# Swaps in a minibinder against an archaeal DinB family protein

The target is a DinB family protein from Candidatus Bathyarchaeota archaeon: MAISQREEGKNELVRHLLATLVYRTTKIIKDAPEYFWTISIGESVRTPVKILGHIGSLIQLSNRFWSPNRPESMDTKRKKSEKKGWKREVEIFYQLVAQFDDTLSEYPVPRKYTPEKILQGPFMDAFTHVGQLALLRRMAGSPIKGESYWMADVKIGHIGPNQPLRENT

The starting design is a 69-residue minibinder: SLTEEEKKEAVREMSDDSKNFVKEMIDNYLDVNDDGELSEDEFDEIAFLLGDYLDIDEEVIEYLMKELL

Folding the sequences together gives this model.
């Protein structure tokens, strides 16, 4: 129930980083041309739709490491995602980040693992893949407009598809 | 679909660290379950998430999980 100032600070950092991940991922998703989602630049390189699914799975894994309870069931009985298409993967992504943010809000301290371990593991892995999506937008000839993470208008709890967009120039 | 022998061979080729991670995840799920058992949905979820995380065929993860349970 009561948590220390240090524990509260770590929780706020994680929630802020989650909102940051969602902000940039949303910029990549918004206005992406249809052909972007299935480009293939090599046999060992995931397509963008598979990368988004992978990011979602890492967020789901982060939630499972954090939560003291069974997370709420959702229609994520997951098979390999190539049959579902990018629109469904986008829906799943936003559902998974919302679930994790709800967990972080309700349980500020993880049950078993440290926040640092969860960040170091699946969560930071997910961030790496956001960068890969941004690169693949460039390789597809449809780059996102430049915006530094510093200038991004990120807010805790703003983890949906309607990000506060600053109309980059 | 993998044969039983292909699954056995794939499990034998998994690192000890990967096998221990699968075991830890099973324990993590079981720790919060009142009945000490995995539901079918939870079994499928673990197999999916760990197959994705470890970059191992989901059927191989399922095979290992059945041996561990």

The target site has a nonpolar patch formed by L58, L61, F65 and P122, along with basic residues including R64, R70, R111 and K112. The binder meets it mainly through helices 2 and 3. No measurements support the structures or outcomes described here; both are computed predictions. Each step applies one or two binder swaps to the running best and is compared with it.

## Step 1: E24L and E45D

E24L in helix 2 and E45D in helix 3 score about level with the start, which remains the running best. L24 still touches target Y113, now hydrogen bonding through its backbone, and the shorter D45 keeps the salt bridge to target R64. These preserved contacts may explain the tie.

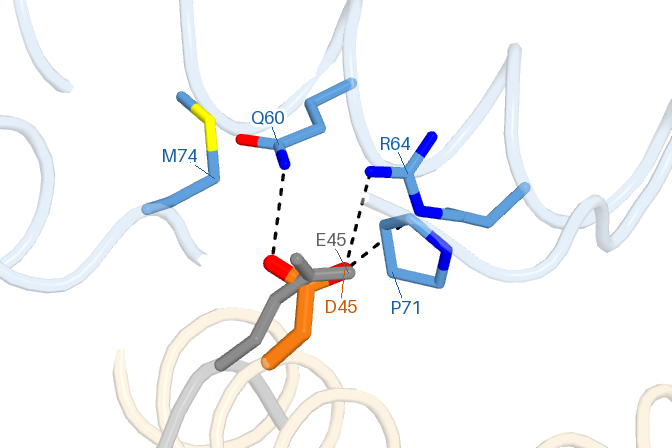
E45D with target Q60, R64, P71 and M74, showing the old side chain in gray, the new in orange and target residues in blue. Only one of the repeated predictions is pictured each time, with dashes for its possible hydrogen bonds; the text counts only contacts that most of the models share.

## Step 2: F48M and Y53R

With F48M and Y53R in helix 3, the modelled interaction gets much weaker, and both are dropped. F48 had rested against target R78, and Y53 against L58, L61 and P122; the variant cannot be placed reliably. Putting a charge on that nonpolar patch is a plausible cause, though neither swap is tested alone.

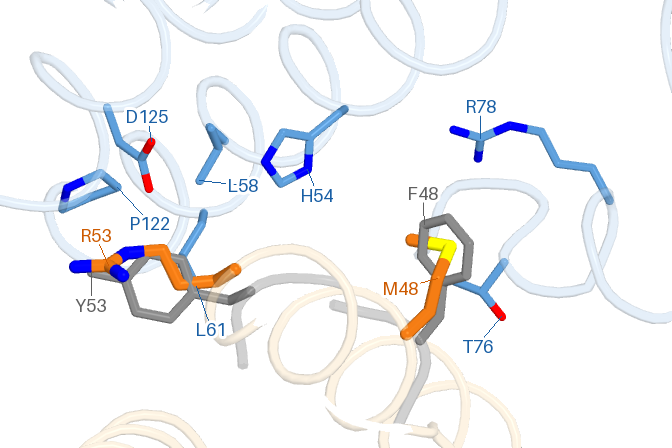
F48M and Y53R with target L58, L61, R78 and P122.

## Step 3: V32I

V32I in helix 2 scores above the running best and replaces it. The larger side chain touches the same target residues, P68, N69, R70 and R111. Binder D35 gains a salt bridge to target R70 while binder D31 loses one to R111, so the contacts offer no clear explanation.

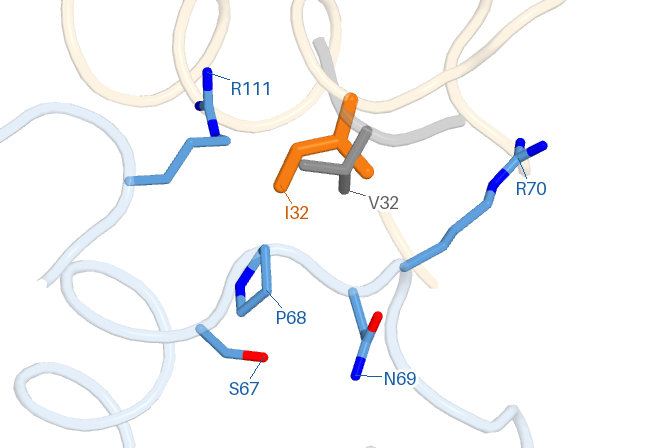
V32I with target P68, N69, R70 and R111.

## Step 4: D31W

D31W in helix 2 scores far below the running best and is discarded. The tryptophan leans on target R111 but gives up the salt bridge to K112, and binder D35 loses its bridge too. Bulk appears a poor substitute for negative charge beside this basic loop.

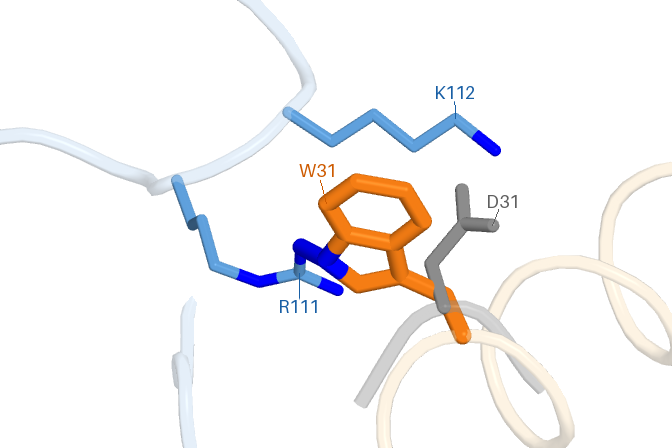
D31W with target R111 and K112.

## Step 5: E24V

E24V in helix 2 leaves the modelled interaction essentially unchanged and is not kept. Valine trades the hydrogen bond to target Y113 for nonpolar contact with F65, while binder N28 loses its hydrogen bonds to target R111. Gains and losses may cancel.

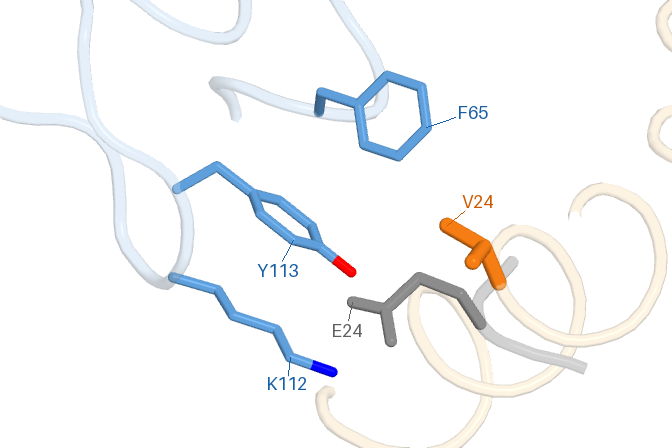
E24V with target F65, K112 and Y113.

## Step 6: E45Q

The modelled interaction gets weaker with E45Q in helix 3, so glutamate stays. E45 forms a hydrogen bond to target Q60 and a salt bridge to R64, whereas Q45 only touches target P71. The side chains are similar in size, which points to the lost charge.

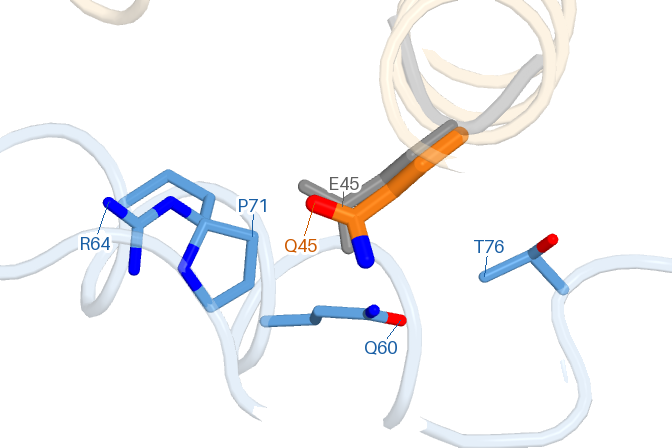
E45Q with target Q60, R64 and P71.

## Step 7: D31F

D31F scores below the running best and is set aside. The salt bridge to target K112 disappears, and the ring finds no lasting partner. As with tryptophan, removing the acid from this helix 2 position is the likely cost.

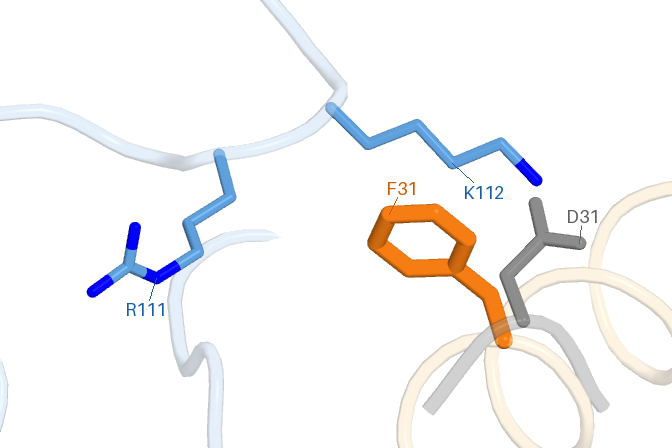
D31F with target R111 and K112.

## Step 8: D31E

With D31E, the modelled interaction gets stronger, giving a new running best. E31 forms salt bridges to both target R111 and K112, where aspartate reached only K112. The longer acid probably suits this loop better, although binder E45 loses its bridge to target R64.

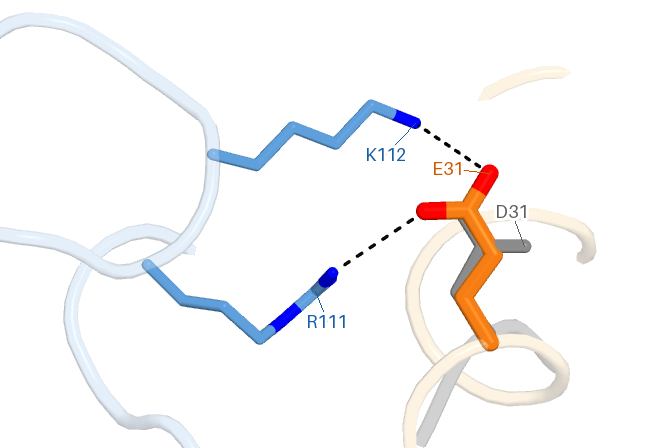
D31E with target R111 and K112.

## Step 9: D44L and L49F

Together, D44L and L49F in helix 3 score far below the running best and are rejected. L44 loses a salt bridge to target K79 and only grazes D75. L49 had fitted against target S57, Q60 and L61; F49 meets L58 and L61. The binder shifts, bringing its D41 near the like-charged target D75. Crowding and repulsion may both contribute.

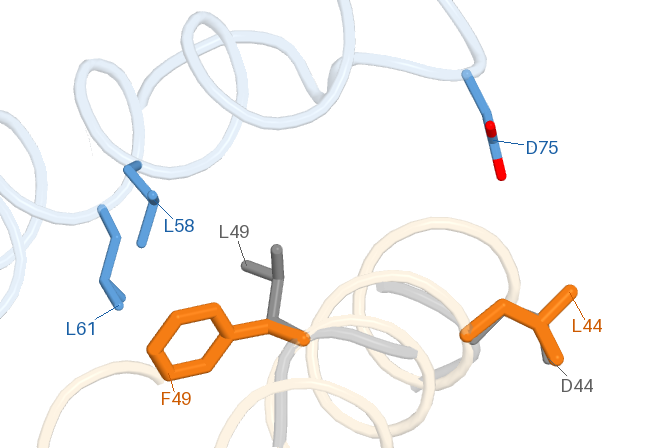
D44L and L49F with target L58, L61 and D75, the old binder laid onto the new pose.

## Step 10: D52N and Y53I

D52N and Y53I in helix 3 make the modelled interaction weaker, and neither is retained. D52 had hydrogen bonded to target H54; N52 bonds to target R46, G53, H54 and S57, largely through backbone atoms. I53 keeps the tyrosine's contacts with target L58 and L61 and adds H54 and S57. These broader contacts do not explain the decline.

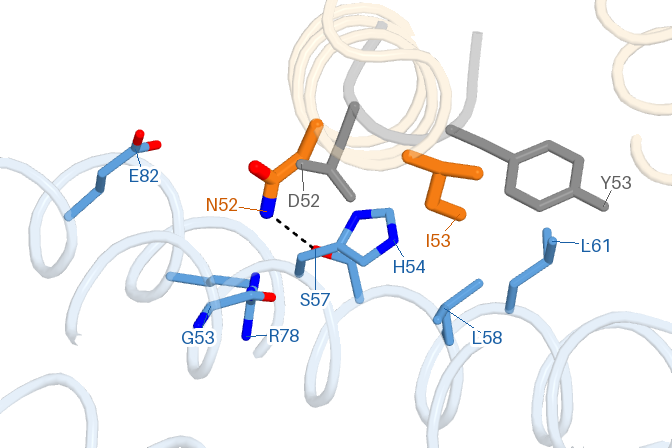
D52N and Y53I with target H54, S57, L58 and L61.

## Step 11: N28L and I32A

The helix 2 pair N28L and I32A scores above the running best and is carried forward. Position 28 exchanges hydrogen bonds to target R64 and R111 for packing against F65, P68 and K112. The smaller A32 keeps target P68 and R111 but releases N69 and R70. Binder E45 regains its bridge to target R64, while E31 loses its bridge to R111. Added nonpolar contact may help, but the credit cannot be divided.

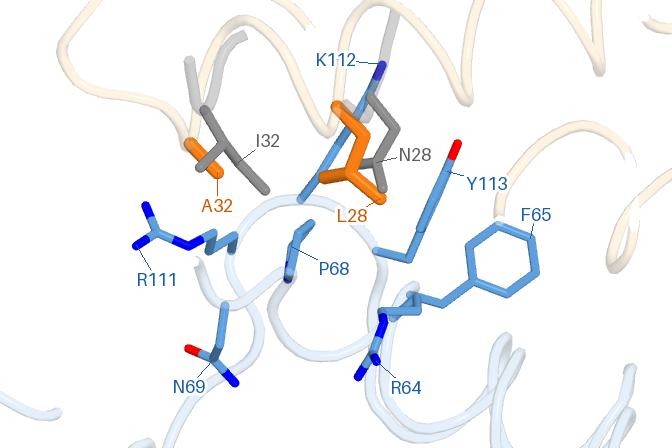
N28L and I32A with target F65, P68, R111 and K112.

## Step 12: F21L and D41S

F21L in helix 2 and D41S in helix 3 strengthen the modelled interaction, and both join the running best. L21 touches target F65, as phenylalanine did. S41 gives up contact with target M74 and a salt bridge to K77. Elsewhere, binder E24, L28 and L50 gain packing against target K112, R111 and L61, respectively, suggesting a closer overall fit.

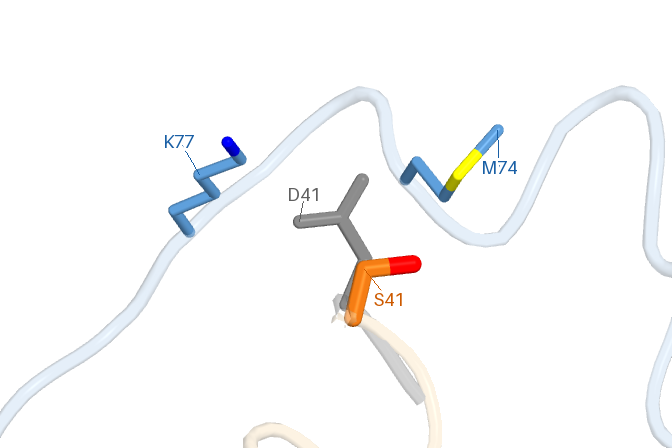
D41S with target M74 and K77.

## Step 13: L28R and Y29R

L28R and Y29R in helix 2 score far below the running best and are dropped. L28 had contacted target F65, P68, R111 and K112, and Y29 had lain against R64 and P68. No dependable pose emerges for the variant, plausibly because the basic surface repels the arginines.

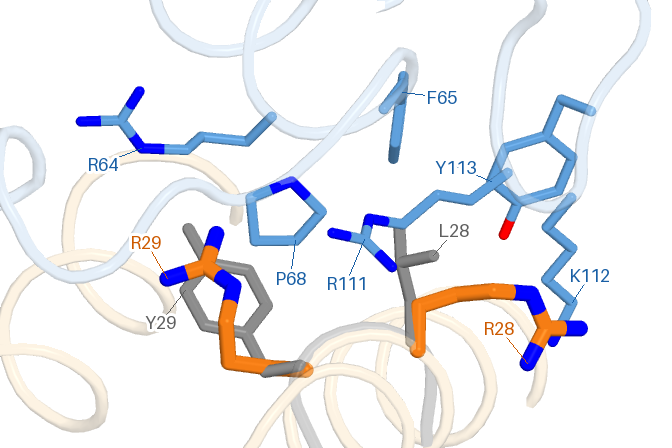
L28R and Y29R, laid onto the earlier design's pose, with target R64, F65, P68 and R111.

## Step 14: L28I and E45R

The modelled interaction gets far weaker with L28I in helix 2 and E45R in helix 3, so the running best stands. The binder's placement becomes uncertain. Arginine reverses the charge that paired with target R64, and isoleucine's branching may fit poorly against target F65 and P68; either could be responsible.

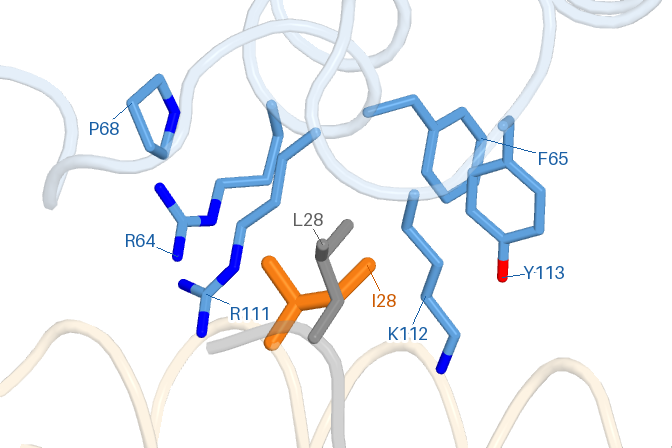
L28I with target F65, P68, R111 and K112.

## Step 15: E58Q

E58Q in helix 4 roughly ties with the running best and is not adopted. The hydrogen bond to the backbone of target K80 goes unreplaced, suggesting that it contributes little.

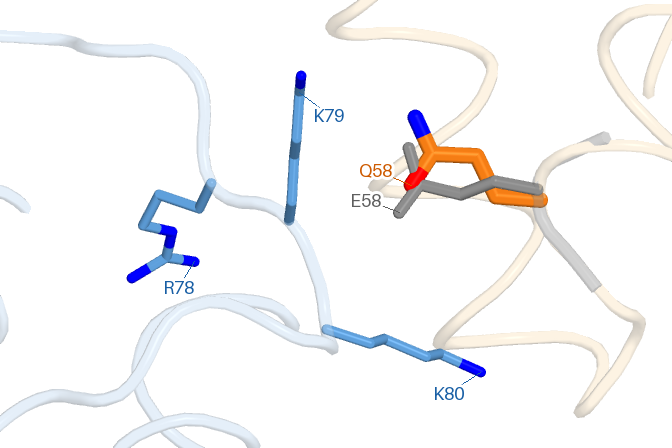
E58Q with target R78, K79 and K80.

## Step 16: N33W

N33W, in the loop after helix 2, scores below the running best and is discarded. Tryptophan extends the contact from target R70 to P68 and N69, but binder E37 loses its backbone hydrogen bond to R70, and binder E24 and L28 lose some packing. The large ring may displace its neighbours.

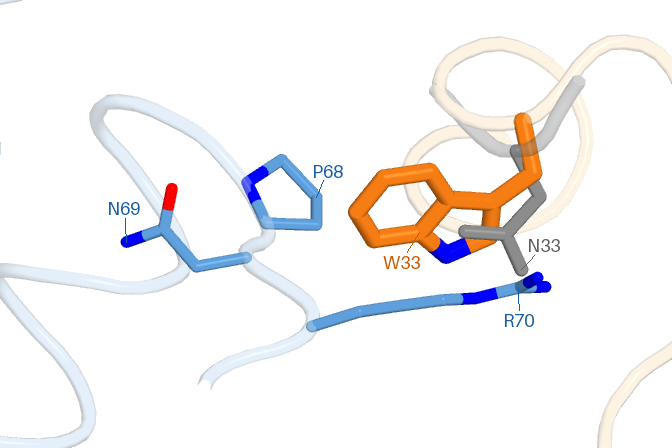
N33W with target P68, N69 and R70.

## Step 17: D44E

D44E in helix 3 scores about the same as the running best, so aspartate stays. D44 only brushes target K79, while E44 forms a salt bridge to K77. Pairing with this flexible lysine apparently adds little.

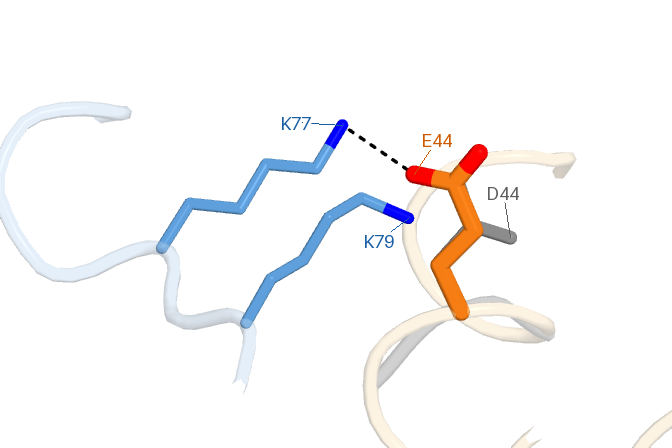
D44E with target K77 and K79.

## The final design and what the predictions favor

The overall best is the design from step 12: SLTEEEKKEAVREMSDDSKNLVKEMIDLYLEANDDGELSESEFDEIAFLLGDYLDIDEEVIEYLMKELL

It carries F21L, N28L, D31E, V32A and D41S, scores far above the start, and has a confidently predicted interface.

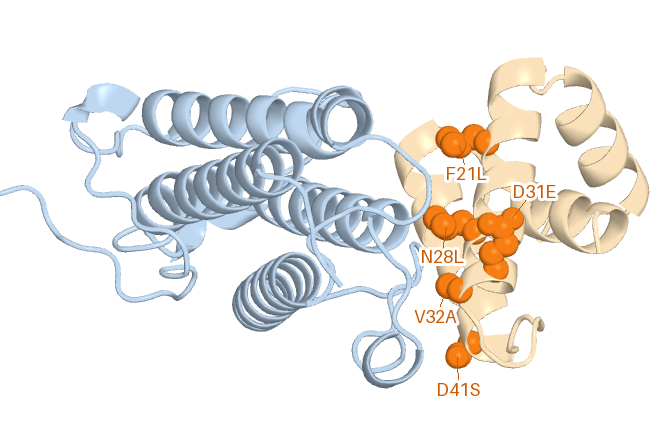
The final complex, with the target pale blue, the binder pale orange and side chains that differ from the start as orange spheres.

The predictions favor a nonpolar core on helices 2 and 3. Binder L21, M25, L49, L50 and Y53 cover the target patch around L58, L61 and F65, while binder L28, Y29 and a small A32 surround target P68. Evidence for individual core side chains is limited, since most swaps there come in pairs.

Around that core, the predictions favor acids facing basic residues: binder E45 at target R64, and binder D35 and E42 at target R70. Position 31 does best with glutamate, although its salt bridges are absent from the final model. Binder positions 24 and 58 tolerate neutral replacements.

The changes to avoid are aromatic rings at binder position 31, tryptophan at 33 and loss of the acid at 45. Paired swaps also argue against arginine at 28, 29 or 53 and phenylalanine at 49. Extra contacts alone do not ensure stronger predicted binding; suitable size and charge appear to matter more.